# Reading an Antibody Interface on a Wolbachia Toxin

The target is a type II toxin-antitoxin system RelE/ParE family toxin from Wolbachia.

Target sequence: MKKSGEKSYLVRCDRRVLKKHIPALPARIRPIIVDFIDNDLAIDPLSAGKKLHGEFEGYRRAGINTYRIIYSVDTAERTVDVVSAKHRQGVYKQSLKKTKKR

Starting antibody, heavy and light variable domains: VH: EVQLVESGGGVVQPGGSLRLSCAASGFTSDDYGEHWVRQAPGKGLEWVSVILVPLGLTYYADSVKGRFSISRDDSKNSLYLQMNSLRTEDTALYYCAKSEWLDDFVSLPSALDLDVWGQGTTVTVSS VL: QSVLTQPPSASGTPGQRVTISCSGSSSNIGFYYVNWYQQLPGTAPKLLIYSNNKRPSGVPDRFSGSKSGTSASLAISGLQSEDEADYYCAATDTVKGPVFGGGTKLTVL

Folding the sequences together gives this model.
Amino acid sequence: MKKSGEKSYLVRCDRRVLKKHIPALPARIRPIIVDFIDNDLAIDPLSAGKKLHGEFEGYRRAGINTYRIIYSVDTAERTVDVVSAKHRQGVYKQSLKKTKKR
Amino acid sequence: EVQLVESGGGVVQPGGSLRLSCAASGFTSDDYGEHWVRQAPGKGLEWVSVILVPLGLTYYADSVKGRFSISRDDSKNSLYLQMNSLRTEDTALYYCAKSEWLDDFVSLPSALDLDVWGQGTTVTVSS
Amino acid sequence: QSVLTQPPSASGTPGQRVTISCSGSSSNIGFYYVNWYQQLPGTAPKLLIYSNNKRPSGVPDRFSGSKSGTSASLAISGLQSEDEADYYCAATDTVKGPVFGGGTKLTVL
Repeated sequence: MKKSGEKSYLVRCDRRVLKKHIPALPARIRPIIVDFIDNDLAIDPLSAGKKLHGEFEGYRRAGINTYRIIYSVDTAERTVDVVSAKHRQGVYKQSLKKTKKR
Repeated sequence: EVQLVESGGGVVQPGGSLRLSCAASGFTSDDYGEHWVRQAPGKGLEWVSVILVPLGLTYYADSVKGRFSISRDDSKNSLYLQMNSLRTEDTALYYCAKSEWLDDFVSLPSALDLDVWGQGTTVTVSS
Repeated sequence: QSVLTQPPSASGTPGQRVTISCSGSSSNIGFYYVNWYQQLPGTAPKLLIYSNNKRPSGVPDRFSGSKSGTSASLAISGLQSEDEADYYCAATDTVKGPVFGGGTKLTVL
């Protein structure tokens, strides 16, 4: 289903995900998380995880082992924005301020 | 402002090796990808390789895969390209370039926001 | 030839609008963002447009990019003699990774 599935969403990562979250993961896990982000989220982000509610409204969560990926989907622009990739115990401590406009 | 300076170019025979260096000067750059791009005499640009800085992931053009190796030394703020088994078609001006954070979000494995470039170093492979 | 096809040359007179096309496929321009680079004679390339249509700081607003389907276009309005340069489109390709177009030599008449 994934790899040779057709990618239909352009996946983007927040600066903190690439600079902080993924490098903090164990070295054996990093390629697995990057592969999921580049493939599973690009192919079918709506099925790859489930909707979050409350203070994380508008985001979805996917799980890989004990790790969680928080992302949003823009179906009109066909983009996926990954905002967190952390161990499940720490993933909800982050502020998901939409940060940066300005 | 970041300035990039390449060095290590020269003339080698086919089958030879060279190691290119790219030193950054100025205050610390906040980048997510560091690249080598080459330009054969009178020709267009050809991407060669990238290292994604925070992740340490490396990618190579098919034309150099298995022969070239990209690496960096954080302590020296330097990027390297080890070129082995050189061929005449590797003759080119080699640029280093960096993708700085122009937006809050970047796509993997996009490598193409090359907003800082060096002046290039020439590699000539001839017998 | 290049995965991304550009016309080898283009020309215009000062003040005119010139467009440079970049034709690709669903495996590159149809899926990934397009960037444009300007290379003045004897100099390194300079990033002109990123993410299809965004300009880095310092690039005049007379440069604009657009994308439709598997093609992209760079437009230069108010053409000036200093715009005489080579222009390259670039995008990631699913199979080949990052690729540049073959380049377009723009002459200002």

Every structure here is a computed model, and every gain or loss is a model's score of the predicted interface, not a laboratory measurement.

## The light-chain rim

Light-chain Thr94, counting sequentially along the chain, sits in CDR-L3 and has no steady contact with the target. What should the swap T94N do? It is predicted to be neutral, so the starting design remains the incumbent. Asn94 only grazes the target's Lys7. One polar side chain replaces another of similar size, which probably explains why so little changes.

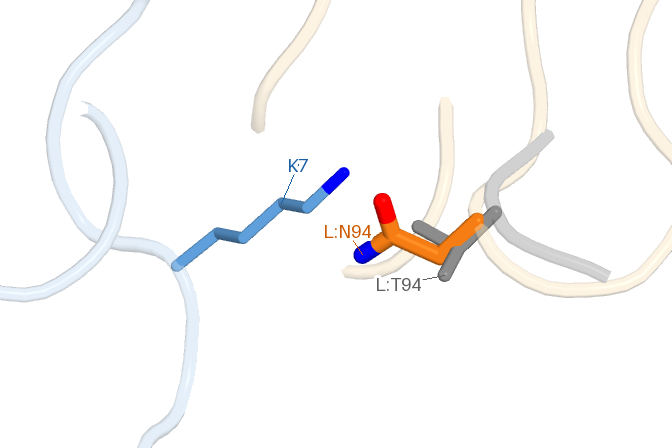
Light-chain T94N, with the old side chain in gray, the new one in orange and the target's Lys7 in blue. The close-ups each come from a single predicted structure, whose polar contacts are dashed; the text counts only contacts that most of the models share.

Light-chain Phe31, in CDR-L1, lies against the target's Lys7, Ser8, Tyr9 and Leu10. Does F31V, which trades a large aromatic ring for a small hydrophobic side chain, help or hurt? The variant comes out ahead in the prediction and becomes the incumbent. Yet Val31 keeps only the contact with Ser8, and heavy-chain Ser107 loses its contact with Leu10. The contacts don't explain this gain; they show only that more contact is not always better.

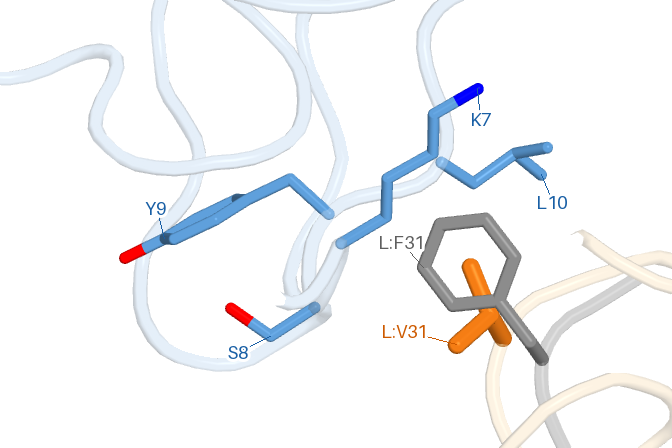
Light-chain F31V beside the target's Lys7, Ser8, Tyr9 and Leu10.

In the new incumbent, light-chain Thr94 does rest against the target's Lys7. Would a greasier side chain, T94L, make more of this spot? Predicted affinity is lower, and the incumbent stays. Leu94 reaches Ser8 and Leu10 instead, and the whole pose shifts. Heavy-chain Leu55 gains Leu18 and heavy-chain Tyr59 gains a hydrogen bond to Asp38, but heavy-chain Leu108 loses Leu18 and light-chain Tyr33 loses Leu10. A likely reason is that a purely hydrophobic side chain suits the surroundings of a charged lysine less well than a polar one.

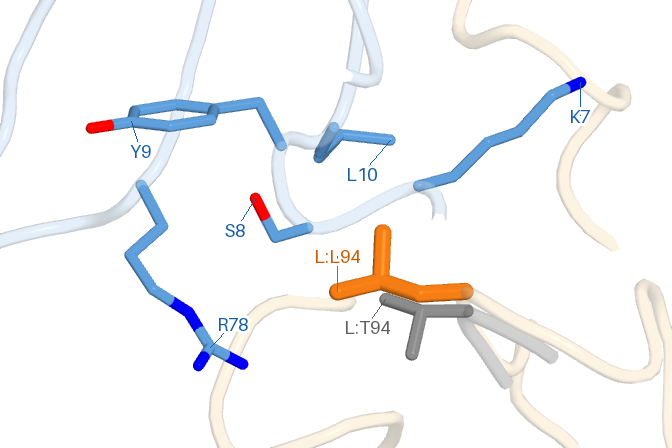
Light-chain T94L, with the old binder laid onto the new pose, near the target's Lys7, Ser8, Tyr9, Leu10 and Arg78.

## The heavy-chain CDR-H3 and its neighbors

Heavy-chain Trp101, in CDR-H3, covers the target's Arg15, Leu18 and Lys19. Can W101M, which gives up the aromatic rings, hold the same ground? The swap is predicted to be neutral, and the incumbent is unchanged. Met101 touches the same three residues. Around it, heavy-chain Asp30 gains a salt bridge with Arg15, and heavy-chain Tyr32 and Leu55 gain Leu18, while heavy-chain Leu108 loses Leu18 and light-chain Tyr32 and Tyr33 lose contacts with Leu10 and Arg12. Met is long and hydrophobic, which may be all this position needs.

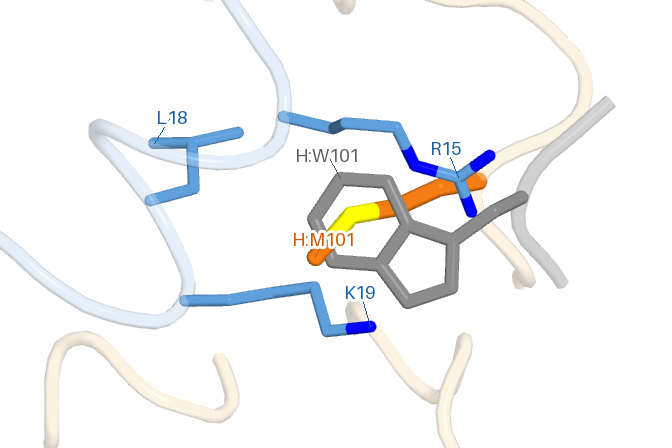
Heavy-chain W101M over the target's Arg15, Leu18 and Lys19.

Back in CDR-L1, the incumbent's Val31 touches the target's Ser8. If shrinking Phe to Val was no handicap, can V31G go further? Here the modelled interface deteriorates badly, and the incumbent holds. Gly31 merely skims Leu10 and Glu77. Heavy-chain Leu55 picks up Leu18 and Tyr59 a hydrogen bond to Asp38, but heavy-chain Leu108 loses Leu18. Glycine has no side chain to offer, so the loss of a small hydrophobic group probably matters.

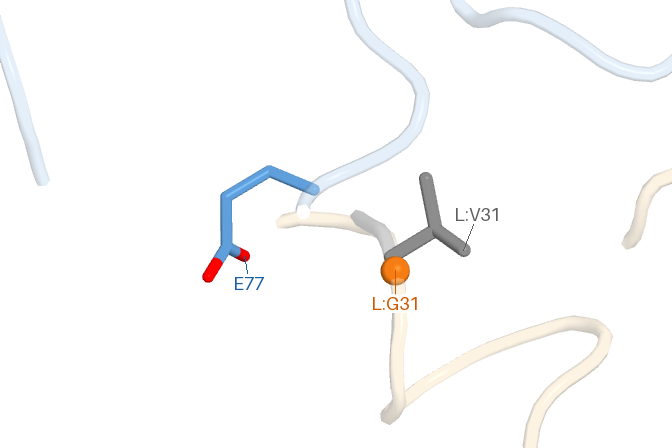
Light-chain V31G, with the old binder laid onto the new pose, near the target's Glu77.

Now three swaps arrive together: heavy-chain D103S and F105H, and light-chain Y33E. Asp103 makes a backbone hydrogen bond to the target's Arg15. Phe105 packs against Arg12, Cys13, Asp14, Asp81 and Val83. Tyr33 lies on Leu10 and Arg12 and hydrogen-bonds to Arg12. Which contacts survive, and is that enough? The combination is predicted to be deleterious, so nothing is carried forward. Ser103 keeps its backbone bond, but His105 retains only Arg12 and Cys13, and Glu33 only Leu10. New contacts from heavy-chain Tyr32 to Leu18 and from the Trp101 backbone to Arg15 do not make up the difference. The lost contacts at 105 and 33 are plausible causes, but the trial cannot separate them.

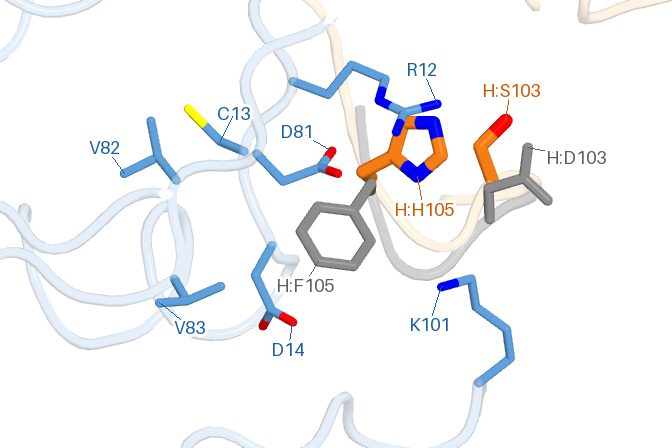
Heavy-chain F105H and D103S near the target's Arg12, Cys13, Asp14, Asp81, Val82, Val83 and Lys101.

Consider another trio: heavy-chain W101D and L108R with light-chain V31S. Trp101 covers the target's Arg15, Leu18 and Lys19, Leu108 packs on Cys13 and Leu18, and Val31 touches Ser8. Could Asp101's negative charge, so near Arg15 and Lys19, pay for the lost hydrophobic surface? The prediction says no: the variant falls far behind the incumbent, which stays. The model finds no binding pose it trusts, so there are no new contacts to interpret. Replacing three hydrophobic side chains with polar or charged ones is a likely cause, though no single swap can be blamed.

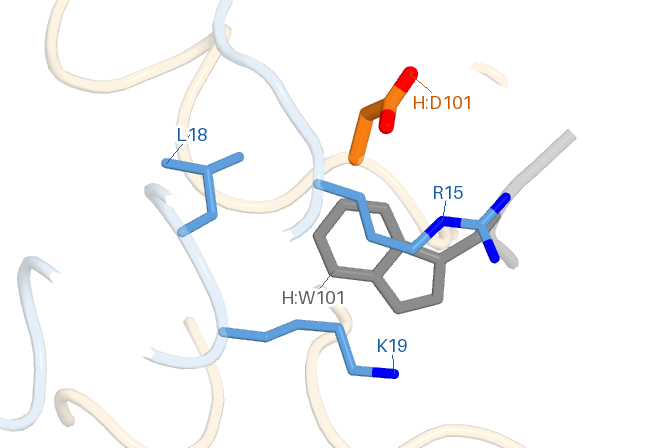
Heavy-chain W101D, with the variant laid onto the earlier design's pose, near the target's Arg15, Leu18 and Lys19.

Heavy-chain Phe105 still spans the target's Arg12, Cys13, Asp14, Asp81 and Val83. What does one added hydroxyl do in F105Y? Predicted affinity is about level, and the incumbent keeps its Phe. Tyr105 holds every contact except Val83. The preserved aromatic ring probably accounts for the tolerance.

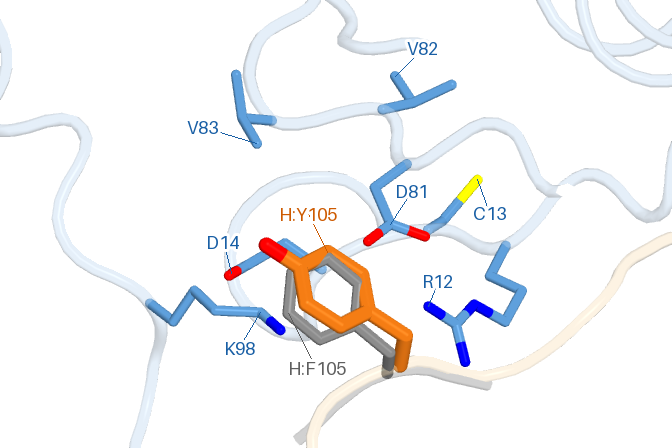
Heavy-chain F105Y near the target's Arg12, Cys13, Asp14, Asp81, Val82, Val83 and Lys98.

Next come heavy-chain P54S and D103N with light-chain Y32V. Pro54, in CDR-H2, skims the target's Leu18, Lys19 and Pro23; Asp103 makes its backbone bond to Arg15; light-chain Tyr32 packs on Leu10. Are these edits gentle enough to pass? The modelled interaction gets much weaker, and the incumbent survives. Ser54 loses Lys19, Asn103 only brushes Arg15 without the hydrogen bond, and Val32 still packs on Leu10. These changes look too modest to explain so large a drop, and the three effects cannot be untangled.

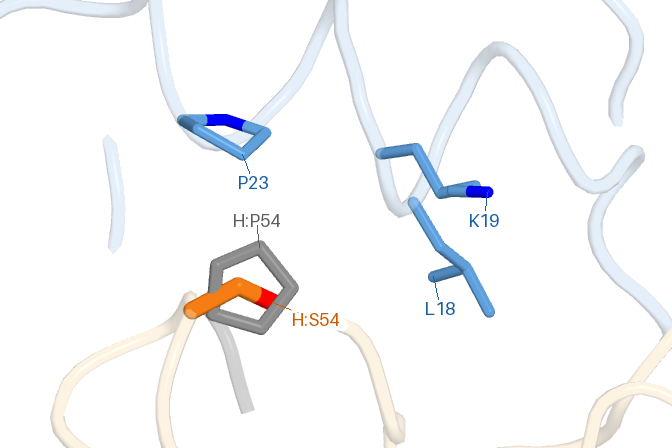
Heavy-chain P54S near the target's Leu18, Lys19 and Pro23.

Heavy-chain Val106 pairs backbone to backbone with the target's Cys13, while also packing on Leu18. Since the backbone makes that bond, does the side chain matter in V106E? It seems to matter greatly: the swap is predicted to be strongly deleterious, and the incumbent stays. No trustworthy pose remains, so no contacts can be compared. A negative charge placed where a hydrophobic side chain met Leu18 is the probable problem.

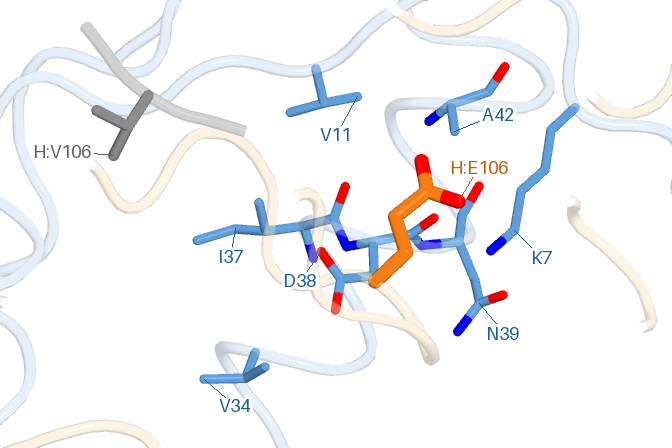
Heavy-chain V106E, with the variant laid onto the earlier design's pose, near the target's Lys7, Val11, Val34, Ile37, Asp38, Asn39 and Ala42.

## The heavy-chain CDR-H2 and CDR-H1

Heavy-chain Leu55, in CDR-H2, packs on the target's Ile22 and Pro23. Can L55I, a swap between isomers, make any difference? It does: the modelled interface improves, and this variant becomes the incumbent. Ile55 touches Leu18 as well as Ile22 and Pro23, and its backbone hydrogen-bonds to Arg30. Heavy-chain Asp30 also gains a salt bridge with Arg15, and Leu57 gains Pro31. Ile's different hydrophobic shape may simply fit this patch more fully.

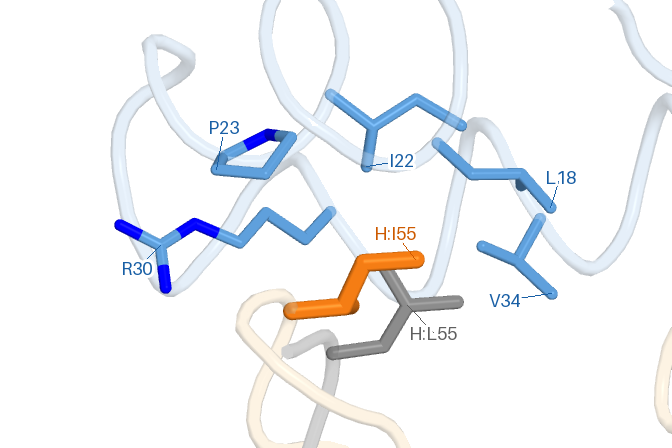
Heavy-chain L55I near the target's Leu18, Ile22, Pro23, Arg30 and Val34.

The same loop then takes P54F and I55D, alongside light-chain Y33L. Pro54 packs on the target's Lys19 and Pro23, Ile55 has the contacts just described, and Tyr33 packs on Leu10 and Arg12 and hydrogen-bonds to Arg12. Might Asp55 find a partner in nearby Arg30? The variant lands far behind in the prediction, leaving the incumbent in place. Asp55 only grazes Arg30 and Val34, Phe54 packs on Leu18 alone, and Leu33 keeps just Leu10. Heavy-chain Leu57 loses Pro31, and light-chain Thr94 loses Lys7. Putting a charge on a largely hydrophobic patch probably contributes, but the blame is shared among three swaps.

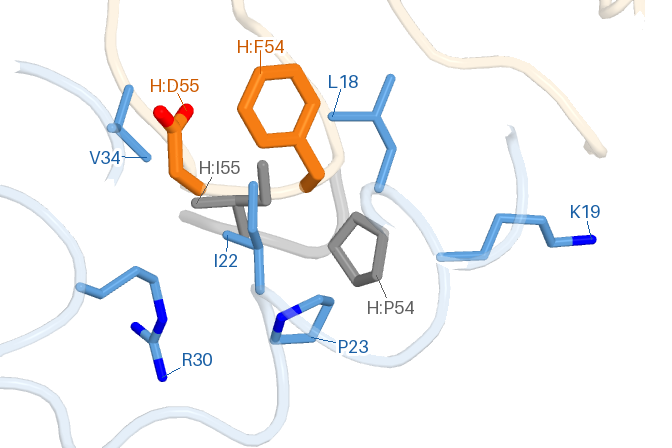
Heavy-chain P54F and I55D near the target's Leu18, Lys19, Ile22, Pro23, Arg30 and Val34.

Heavy-chain D30Q and L57Y now join light-chain Y32Q. Asp30, in CDR-H1, forms salt bridges with the target's Arg15 and Lys19; Leu57 packs on Pro31 and Val34; Tyr32 lightly touches Lys7 and Leu10. Can a neutral Gln stand in for Asp? Not in this company: predicted affinity is far lower, and the incumbent remains. Gln30 only brushes Lys19, Tyr57 keeps Val34 but not Pro31, and Gln32 just reaches Leu10. Ile55 also loses Leu18 and its backbone bond to Arg30. Gln carries no charge and cannot form the salt bridges, a likely part of the loss, though not an isolated one.

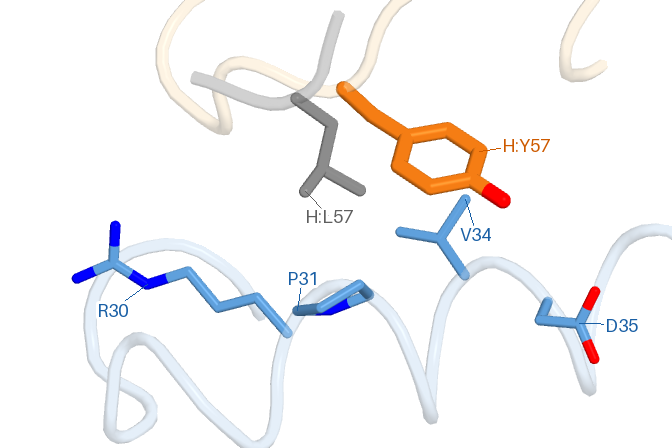
Heavy-chain L57Y near the target's Arg30, Pro31, Val34 and Asp35.

## Light-chain Tyr33 and the wider paratope

Light-chain Tyr33 packs on the target's Leu10 and Arg12 and hydrogen-bonds to Arg12. With Y33F made alone, how much does one hydroxyl count? A great deal, it appears: the modelled interaction gets far weaker, and the incumbent keeps Tyr. Phe33 still packs on both residues, but the hydrogen bond is gone. Losing that polar link to Arg12 is the natural explanation.

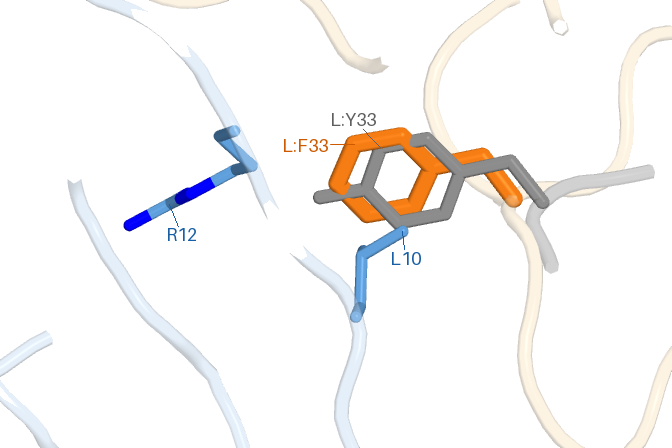
Light-chain Y33F near the target's Leu10 and Arg12.

Finally, heavy-chain W101M and S107P combine with light-chain T94N. Trp101 packs on the target's Arg15 and Leu18, Ser107 grazes Leu10, Val11 and Arg12, and Thr94 rests on Lys7. Two of these swaps were neutral alone in earlier backgrounds, so what does the set do? It is predicted to be beneficial and becomes the incumbent. Met101 and Asn94 keep their predecessors' contacts, while Pro107 packs on Leu10. The backbone of heavy-chain Ser29 gains hydrogen bonds to Arg15 and Lys19, and Tyr32 gains Leu18; Asp30 loses its salt bridge with Lys19 but keeps the one with Arg15. Pro107's hydrophobic contact may help, but S107P is never tried alone, so the credit belongs to the set.

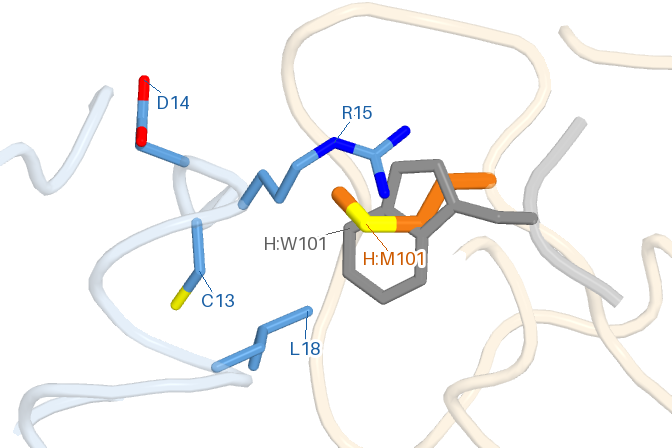
Heavy-chain W101M near the target's Cys13, Asp14, Arg15 and Leu18.

This is the best design overall, predicted to be far better than the start. It carries light-chain F31V and T94N with heavy-chain L55I, W101M and S107P.

Best design, heavy and light variable domains: VH: EVQLVESGGGVVQPGGSLRLSCAASGFTSDDYGEHWVRQAPGKGLEWVSVILVPIGLTYYADSVKGRFSISRDDSKNSLYLQMNSLRTEDTALYYCAKSEMLDDFVPLPSALDLDVWGQGTTVTVSS VL: QSVLTQPPSASGTPGQRVTISCSGSSSNIGVYYVNWYQQLPGTAPKLLIYSNNKRPSGVPDRFSGSKSGTSASLAISGLQSEDEADYYCAATDNVKGPVFGGGTKLTVL

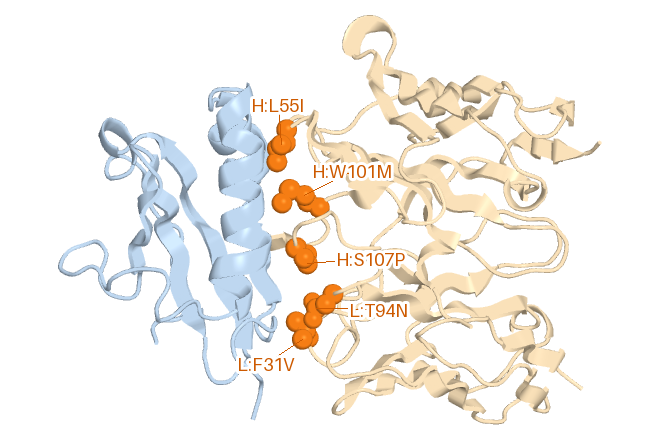
The whole final complex, with the target in pale blue, the binder in pale orange and the side chains that differ from the start as orange spheres.

## What this target wants from a binder

The predictions favor a hydrophobic heavy-chain core around the target's Leu18, Ile22 and Pro23. Position 55 prefers Ile to Leu, 101 accepts Trp or Met, and 106 should keep Val rather than take Glu. Position 105 wants an aromatic ring, Phe or Tyr; His appears only in a losing combination. Leu108 and Leu57 look worth keeping, though their replacements were tested only in company.

Charge and polarity matter at specific points. Light-chain Tyr33 is the clearest case, needing both its ring and its hydroxyl at Arg12. Heavy-chain Asp30 suits Arg15, with the caution that its loss was never isolated. Light-chain 94, beside Lys7, favors Thr or Asn over Leu, and light-chain 31 favors a small hydrophobic Val over bulky Phe or bare Gly.

Above all, the predictions advise against placing charges on the hydrophobic patches, even when an oppositely charged target residue lies nearby.